# Design review: an antibody Fv against a Thorarchaeota DUF5659 protein

The starting design is an antibody Fv that meets its target, a DUF5659 domain-containing protein from a Thorarchaeota archaeon, with its heavy-chain CDR loops and CDR-L1. All structures and binding effects described here are computed, not measured.

Target sequence, possibly one domain of the protein: MESYKTSDIVLAAYLRLSGCQIIGIEKEGRQGTFVFASVDESLIRTFGLGNATVEPVAFHGAIRQLTTSVRLVDA

Starting design: VH: EVQLVESGGGLVQPGGSLRLSCATSGFTGPVLFMSWVRQPPGKALEWLGFINDVLGDVTTEYSASVKGRFSISRDNSQSILYLQMNTLRAEDSATYYCARAKTPFNPLDYWGQGTSVTVSS VL: DIVMTQSPSSLAVSAGEKVTMSCKSSQSLFNKLHQKNLLAWYQQKPGQSPKLLIYWASTRYSGVPDRFTGSGSGTDFTLTINGVQAEDLAVYYCKQFNYLSTFGGGTKLELK

The predicted pose of the binder on its target:
């Protein structure tokens, strides 16, 4: 497993709920990029194939947490 | 105005323990990545360890020189950084600084003024 | 641990001269994910806390004068001061921050 980053908030929330550890939040202008310590490539593949599933309330919370964190970090 | 202020330094006997504090203020956002750095009198800077706390995902790491004896933590508000120092030795005598980075891939850009620790009989 | 070696340990120059100092790492500092060398330079004046000068090997920190230039990549890095001024008297440290950080031993700059 390797370090991974994405600015796709939906993918980032899926990865967080799947147990991937966030180690940084990078900001360019208003766009945030989430850096994960390591991500199993199978999670990326599952997401890309449309096979990812989440618990809806937890997913909504993860989205809000991630969007709030981007707004709060220094640009 | 951004400030980092260390406190808790002093004189301690070998084998003793001491806890340093680093109060943070003036940042517009959460302070997620922090390090401790020390400098013995007249010697080079030595990095001691970091804490990275992103949305409750906490990682700490330490230099080999202090691993197992020192620990880094934060209070629940994330406004105070701690360095717990156990089993102190004479070579731990130094000025101790706290410092912040935006992420693990950014440099330490804000530093405190330091607090002095002397380990002596 | 990544070992950082700075040279020279000290040097003396006249005001207005160009100064270069070296920092070498035992391993490459290039981070593929970020496409950056995780190397910073710090200035420490007597009795003061260190101050950031250069990061990512060549990016000047805000407020740092143009006379300070960082260069290099991989394992070999250089700090250049083009036109040294009296206020530049300090010890200069390089630091790698590829996960576990290490400082170099420092280069002390003195004016003749």
């Amino acid at each position: 497993m390797e370090s991974y980053k994405t600015s796709d908030i939906v993918l980032a929330a899926y990865l967080r709920l799947s147990g991937c550890q966030i180690i940084g939040i990078e900001k360019e202008g208003r766009q945030g990029t989430f850096v994960f310590a390591s991500v199993d490539e199978s999670l990326i593949r599952t997401f890309g194939l449309g096979n990812a599933t989440v618990e809806p309330v937890a997913f909504h919370g993860a989205i809000r947490q991630l969007t709030t964190s981007v707004r709060l970090v220094d640009a | 105005e951004v400030q980092l202020v260390e406190s808790g330094g002093g004189l301690v006997q070998p084998g003793g323990s001491l806890r340093l504090s680093c109060a943070t203020s003036g940042f517009t956002g959460p302070v997620l990545f922090m390090s401790w750095v020390r400098q013995p009198p007249g010697k080079a800077l030595e990095w001691l360890g970091f804490i990275n706390d992103v949305l409750g995902d906490v990682t700490t790491e330490y230099s080999a020189s202090v691993k197992g004896r020192f620990s880094i933590s934060r209070d629940n508000s994330q406004s105070i950084l701690y360095l717990q120092m156990n089993t102190l030795r004479a070579e731990d005598s130094a000025t101790y600084y706290c410092a912040r980075a935006k992420t693990p891939f950014n440099p330490l850009d804000y530093w405190g003024q330091g607090t002095s620790v002397t380990v002596s009989s | 641990d990544i070992v950082m070696t700075q040279s020279p340990s000290s040097l003396a120059v006249s005001a207005g001269e160009k100064v270069t100092m070296s920092c070498k790492s035992s391993q490459s500092l290039f981070n593929k994910l970020h496409q950056k060398n995780l190397l910073a330079w710090y200035q420490q004046k007597p009795g003061q806390s260190p101050k950031l000068l250069i990061y990512w090997a060549s990016t000047r920190y805000s407020g740092v004068p143009d006379r300070f230039t960082g260069s290099g990549s991989g394992t070999d890095f250089t700090l250049t001061i083009n036109g040294v001024q009296a206020e530049d008297l300090a010890v200069y440290y390089c630091k790698q921050f590829n996960y576990l950080s290490t400082f170099g031993g420092g280069t002390k700059l003195e004016l003749k």

Residues are numbered sequentially along each chain, not by an antibody scheme.

In CDR-H2, heavy-chain Val54 rests against target Ile22, Ile23 and Ile25, and heavy-chain Leu55 reaches the target's helices. Around them, heavy-chain Asn52 hydrogen-bonds to the backbone of target Ile23, heavy-chain Thr59 hydrogen-bonds to target Gln21, and heavy-chain Asp57 forms a salt bridge with target Arg16.

In CDR-H3, heavy-chain Phe105 covers target Ile23 and Val35. Heavy-chain Pro30, Arg100 and Lys102 meet the target's C-terminal end at Leu72, Asp74 and Ala75, respectively. Light-chain Leu33 lies on the target's N-terminal segment, and light-chain His34 hydrogen-bonds to target Glu26.

## The edges of CDR-H1 and CDR-L1

The heavy-chain Gly29 to Thr mutant should bind less avidly than the baseline, meaning the best design so far. Glycine only grazes target Leu72, whereas threonine settles against it, so the contacts do not explain the loss. A β-branched residue may restrict a backbone that glycine leaves flexible. Gly29 stays.

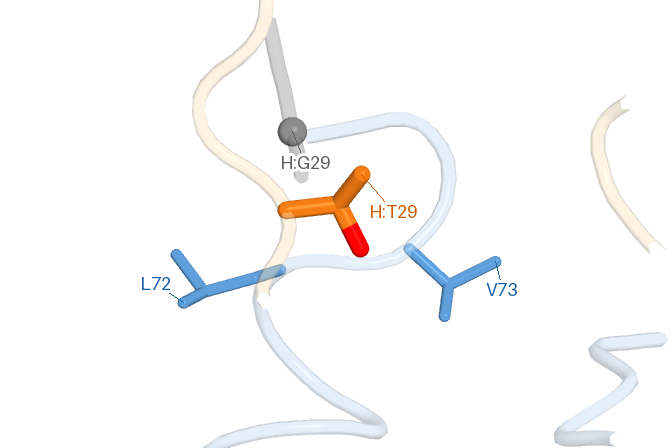
Heavy-chain Gly29 to Thr beside target Leu72 and Val73, with the old residue in gray, the new in orange and the target in blue. Throughout, dashed lines are the polar contacts of just the one model drawn; only those that persist from model to model count as bonds in the text.

Light-chain Lys32 to Arg likely makes the binder neither tighter nor looser. Neither side chain keeps a lasting hold on the target, and the charge is unchanged. The baseline keeps lysine.

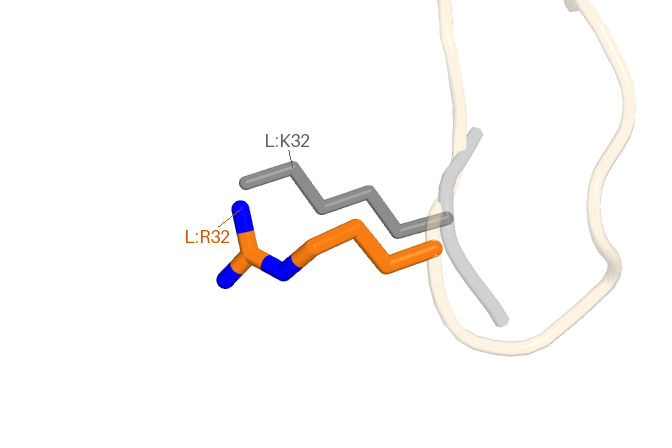
Light-chain Lys32 to Arg, with no target residue near enough to draw.

## The hydrophobic patch and target Arg16

After heavy-chain Phe105 to Ile, the predicted affinity is far lower, and the mutation is dropped. Phenylalanine spans target Ile23 and Val35, while the variant cannot be placed reliably on the target. Isoleucine is also hydrophobic, which suggests that the ring's reach or flat shape matters.

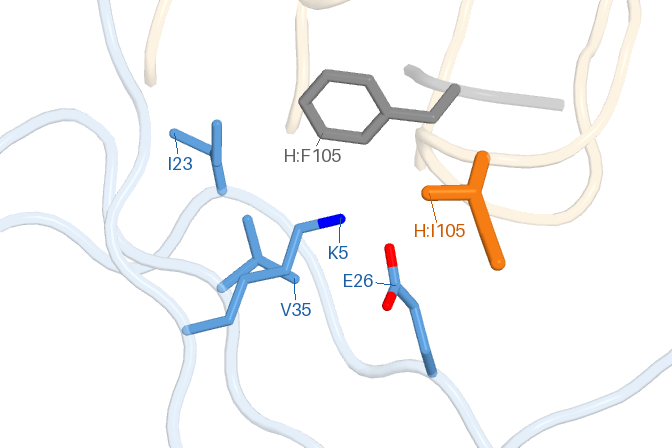
Heavy-chain Phe105 to Ile, with target Lys5, Ile23, Glu26 and Val35.

For heavy-chain Asp57 to Ala, the computed verdict is a large loss. Aspartate pairs with target Arg16, touches target Gln21 and hydrogen-bonds to the backbone of target Ile22. The variant has no dependable bound model, but a methyl group can replace neither polar interaction, a likely cause of the loss. Asp57 stays.

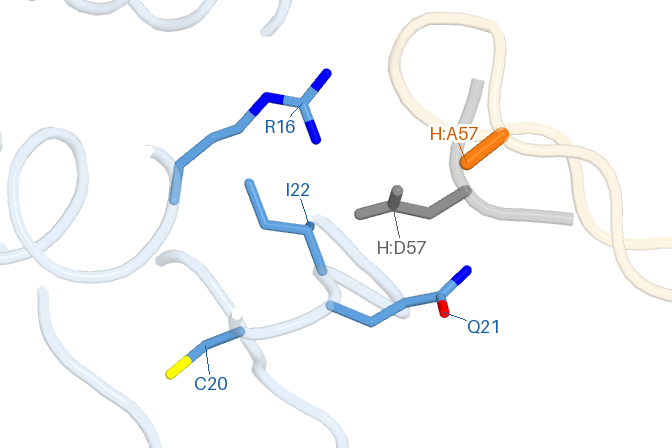
Heavy-chain Asp57 to Ala, with target Arg16, Cys20, Gln21 and Ile22.

## The target's termini and the adjoining loops

The double mutant with heavy-chain Pro30 to Ile and light-chain Leu33 to Thr should bind more avidly than the baseline. Where proline simply leans on target Leu72, isoleucine makes backbone-to-backbone hydrogen bonds with target Leu72 and Asp74, plausibly helped by the amide hydrogen that proline lacks. Heavy-chain Phe27 and Thr28 also engage target Asp74, and heavy-chain Leu32 meets target Val73, although heavy-chain Asp57 loses its bond to target Ile22.

Light-chain Thr33 keeps leucine's contacts with target Ser3 and Lys5, adds target Tyr4 and hydrogen-bonds to the Ser3 backbone. Neither mutation can be credited alone, and both enter the baseline.

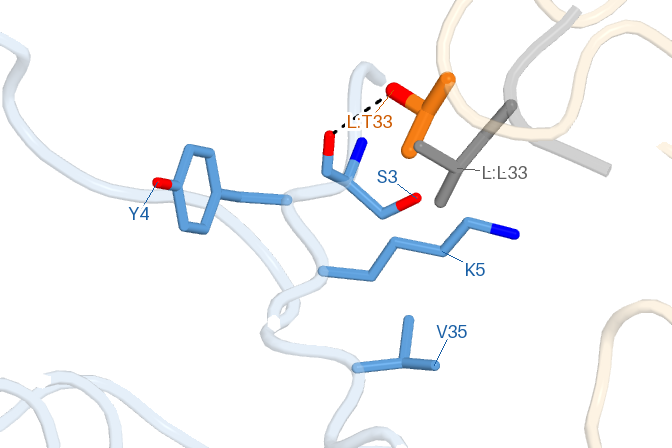
Light-chain Leu33 to Thr, with target Ser3, Tyr4, Lys5 and Val35.

Heavy-chain Lys102 to Arg together with heavy-chain Phe105 to Ser likely makes a much looser binder. Arginine keeps the bond to the backbone of target Ala75 and adds one to that of target Lys27. Serine gives up the ring's contacts with target Ser3, Ile23 and Val35 and merely brushes target Glu26. The earlier isoleucine result makes the missing ring the likelier cause, though the effects are not separated. Neither mutation is kept.

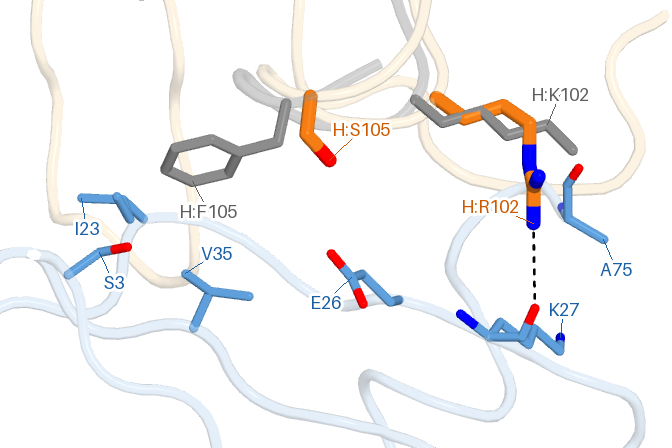
Heavy-chain Lys102 to Arg and Phe105 to Ser, with target Ser3, Ile23, Glu26, Lys27, Val35 and Ala75.

After light-chain Lys32 to Arg on the updated baseline, the modelled affinity is about the same. Again neither residue forms a persistent target contact, and lysine remains.

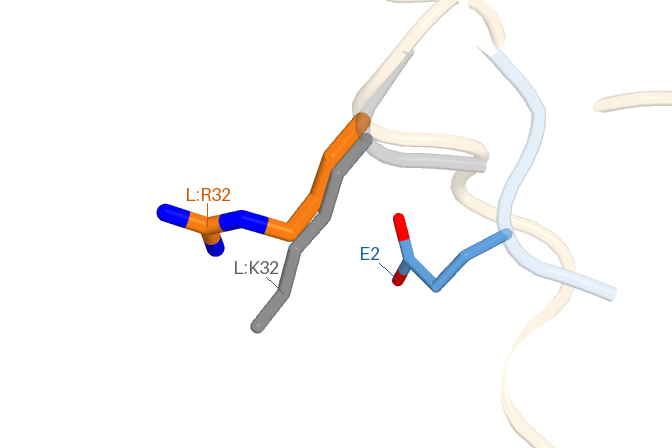
Light-chain Lys32 to Arg, with target Glu2.

For heavy-chain Ile30 to Leu, the predicted verdict is roughly neutral. Leucine preserves the backbone bonds to target Leu72 and Asp74 and adds packing against Leu72. This fits a position where the backbone matters more than side-chain branching. Ile30 stays.

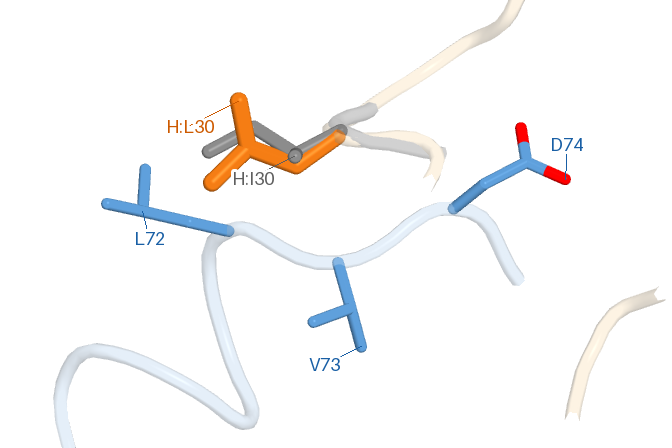
Heavy-chain Ile30 to Leu, with target Leu72, Val73 and Asp74.

## The tip of CDR-H2

The heavy-chain Leu55 to Trp mutant should bind less avidly and is set aside. Leucine fits against target Arg16, Gln65 and Ser69, with its backbone hydrogen-bonded to Arg16. Tryptophan instead lies against target Ser69 and Leu72 and hydrogen-bonds to Ser69. The indole may be too bulky for leucine's place beside Arg16.

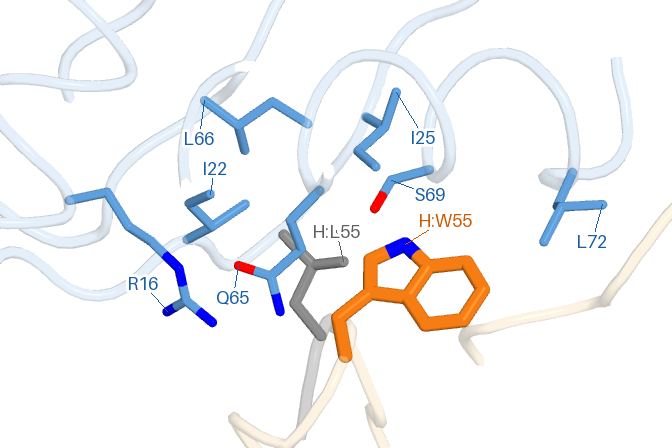
Heavy-chain Leu55 to Trp among target residues including Arg16, Gln65, Ser69 and Leu72.

Heavy-chain Val54 to Ile likely loosens binding. Isoleucine retains valine's contacts with target Ile22 and Ile23 but loses target Ile25. Heavy-chain Asp57 and Phe105 also slip away from target Gln21 and Ser3, respectively. The site seems snug enough that an extra carbon shifts the fit, and valine stays.

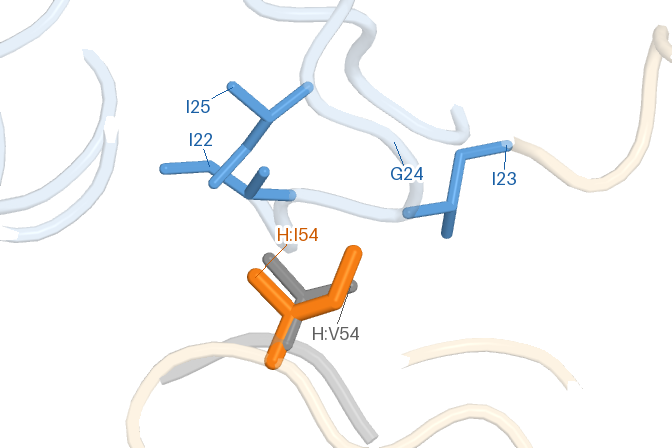
Heavy-chain Val54 to Ile, with target Ile22, Ile23, Gly24 and Ile25.

## CDR-H1 and the CDR-H2 salt bridge

After heavy-chain Gly29 to Ser, the expected affinity is higher. Glycine skims target Leu72, Val73 and Asp74, while serine has no stable contact of its own. Around it, heavy-chain Ile30 gains contact with target Ser69 and heavy-chain Val31 with target Val73, as heavy-chain Phe27 and Thr28 lose their hold on target Asp74.

The benefit probably comes from a reseated loop. Unbranched serine may allow a shape that threonine does not, although threonine was tried beside Pro30, so the comparison is imperfect. Ser29 joins the baseline.

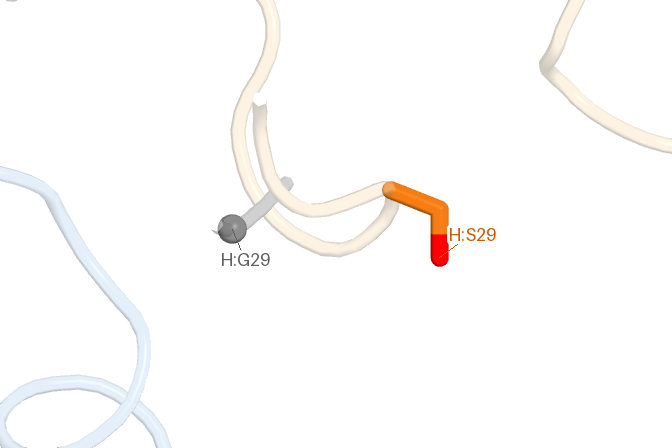
Heavy-chain Gly29 to Ser, with the old binder laid onto the new pose and no target residue near enough to draw.

For heavy-chain Phe27 to Tyr with heavy-chain Asp57 to Asn, the computed verdict is a loss. Phenylalanine's faint contact with target Asp74 disappears with tyrosine. Asparagine forfeits the salt bridge to target Arg16 and only grazes target Gln21 and Ile22. The lost charge would fit the alanine result, but tyrosine may contribute too. Both mutations are dropped.

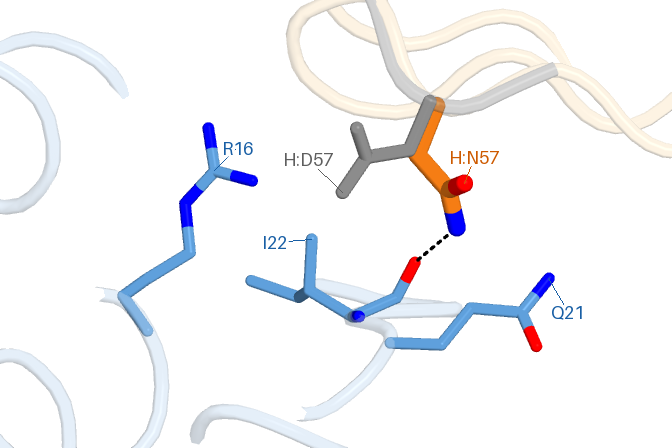
Heavy-chain Asp57 to Asn, with target Arg16, Gln21 and Ile22.

## CDR-L1 and the target's N-terminus

The light-chain Asn31 to Asp mutant should bind more avidly, and it becomes the baseline. Asparagine has no sustained target contact, and aspartate scarcely reaches target Ser3. Light-chain His34 gains packing against target Glu26, while heavy-chain Asp57 loses contact with target Gln21. These small shifts do not clearly explain the gain, which may reflect loop shape or longer-range electrostatics.

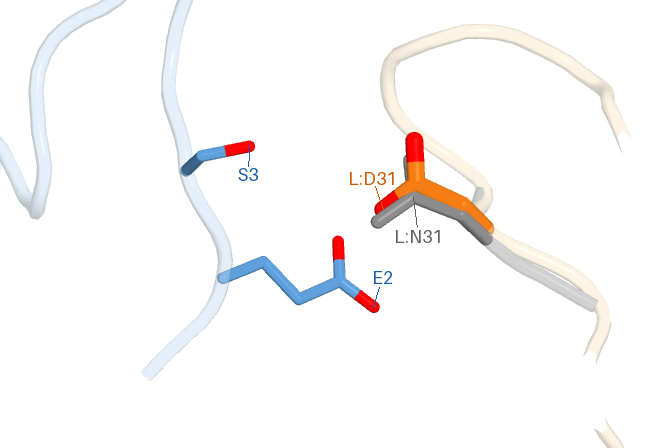
Light-chain Asn31 to Asp, with target Glu2 and Ser3.

Light-chain Lys32 to Arg, in this setting, likely leaves binding about as tight as before. Lysine now rests against target Glu2, and arginine adds a salt bridge to it. Competition from water at this edge may make the pair worth little. Lysine is retained.

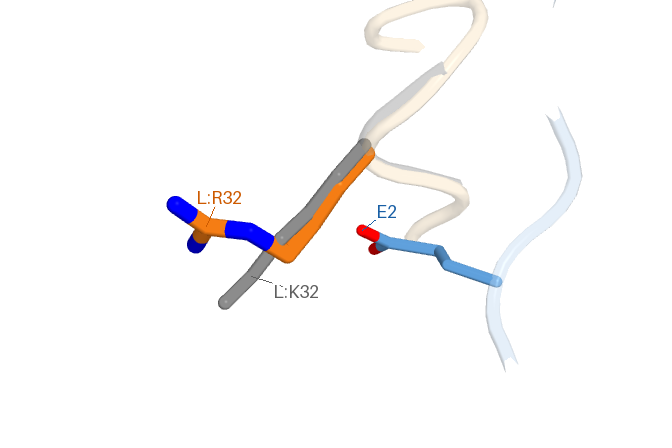
Light-chain Lys32 to Arg beside target Glu2.

After light-chain Thr33 to Asp, the predicted affinity is far lower. Aspartate keeps threonine's hydrogen bonds to target Ser3 but loses its contact with target Lys5, and light-chain His34 parts from target Val35. New contacts elsewhere, including light-chain Tyr99 with target Met1, do not compensate. A carboxylate may be costly to shield from water here, or be repelled by target Glu2 and light-chain Asp31. Thr33 stays.

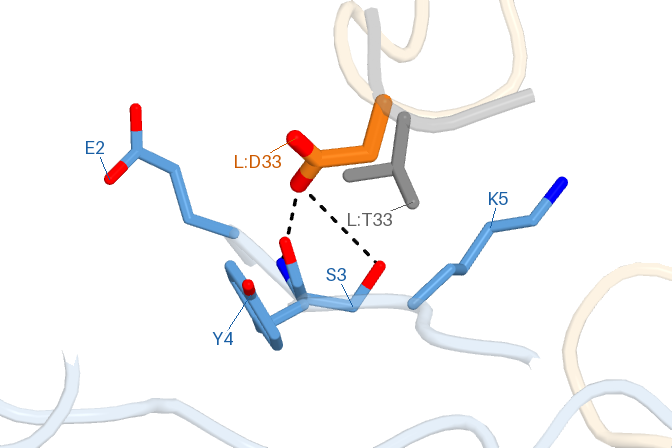
Light-chain Thr33 to Asp, with target Glu2, Ser3, Tyr4 and Lys5.

## CDR-H3 and the target's strands

For heavy-chain Arg100 to Asn, the modelled verdict is about neutral. Arginine's starting salt bridge with target Asp74 is only a glancing contact in this baseline, so there is probably little to lose. Asparagine makes no lasting contact, and heavy-chain Thr28 leaves target Val73. The baseline keeps arginine.

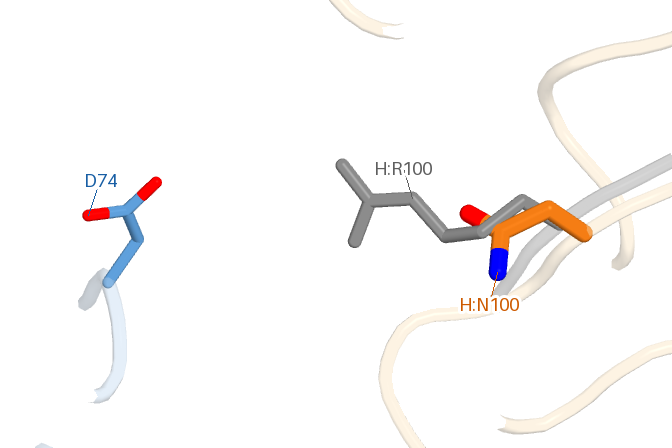
Heavy-chain Arg100 to Asn, with target Asp74.

The heavy-chain Phe105 to Asn mutant should bind far less avidly. It trades the ring's coverage of target Ile23 and Val35 for a hydrogen bond to target Glu26, while heavy-chain Asp57 gains contact with target Ile22. As with isoleucine and serine, the smaller side chain probably cannot cover the hydrophobic patch. Phe105 stays.

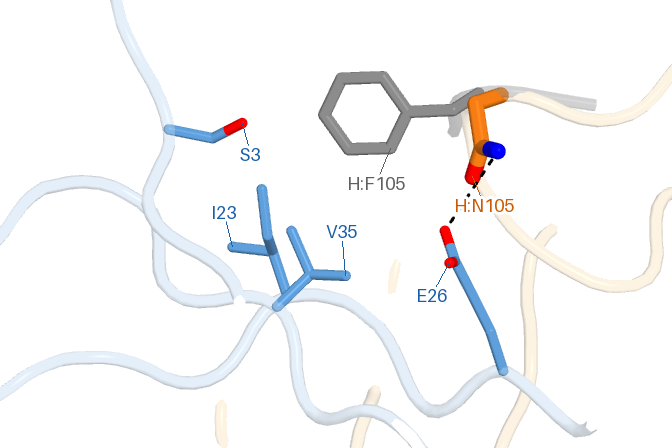
Heavy-chain Phe105 to Asn, with target Ser3, Ile23, Glu26 and Val35.

Heavy-chain Asn52 to Gln with light-chain Thr33 to Leu likely makes a far looser binder, and neither is kept. In the baseline, Asn52 bonds to the backbone of target Ile23, and Thr33 bonds to target Ser3 and touches target Lys5. The variant's placement is too uncertain to read contacts from. Leucine is accommodated in the starting design, which casts suspicion on glutamine's extra length, but the pair does not isolate it.

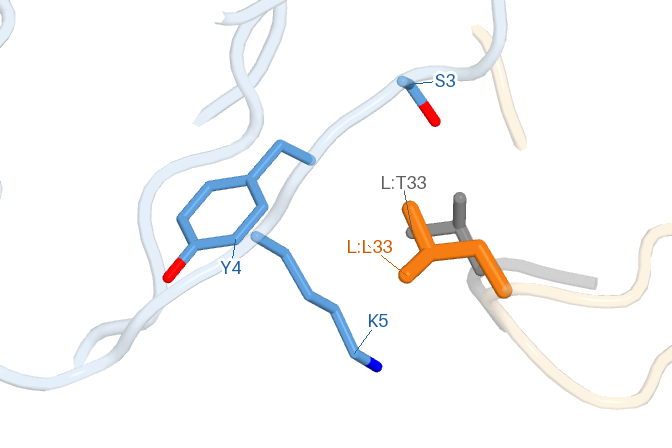
Light-chain Thr33 to Leu, with the variant laid onto the earlier design's pose beside target Ser3, Tyr4 and Lys5.

## The whole interface

The best design carries heavy-chain Gly29 to Ser and Pro30 to Ile, and light-chain Asn31 to Asp and Leu33 to Thr. It is predicted to bind far better than the starting design, with a confidently modelled interface.

Final design: VH: EVQLVESGGGLVQPGGSLRLSCATSGFTSIVLFMSWVRQPPGKALEWLGFINDVLGDVTTEYSASVKGRFSISRDNSQSILYLQMNTLRAEDSATYYCARAKTPFNPLDYWGQGTSVTVSS VL: DIVMTQSPSSLAVSAGEKVTMSCKSSQSLFDKTHQKNLLAWYQQKPGQSPKLLIYWASTRYSGVPDRFTGSGSGTDFTLTINGVQAEDLAVYYCKQFNYLSTFGGGTKLELK

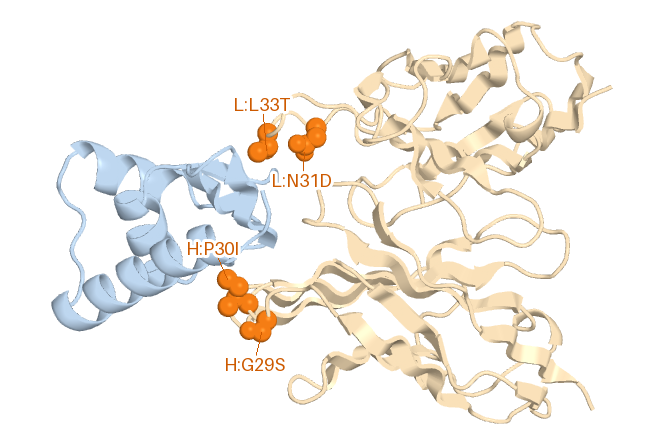
The final complex, with the target in pale blue, the binder in pale orange and side chains that differ from the start as orange spheres.

At the center, the predictions favor a closely fitted hydrophobic core: the ring of heavy-chain Phe105 over target Ile23 and Val35, compact heavy-chain Val54 among the target's isoleucines, and aliphatic heavy-chain Leu55 beside target Arg16. They also favor a negative charge at heavy-chain position 57 to pair with that arginine and, less certainly, a short amide at heavy-chain position 52 to bond to the target's backbone.

Toward the target's C-terminus, they favor serine at heavy-chain position 29, followed by isoleucine or possibly leucine. Toward its N-terminus, they favor aspartate at light-chain position 31 and a small, neutral hydrogen-bonding residue such as threonine at 33. Light-chain position 32 and heavy-chain position 100 appear tolerant of the replacements tried.

The predictions argue against shrinking heavy-chain Phe105, enlarging heavy-chain Val54 or Leu55, neutralizing heavy-chain Asp57 and placing an acid at light-chain position 33. In these models, a new hydrogen bond does not repay the loss of the hydrophobic fit.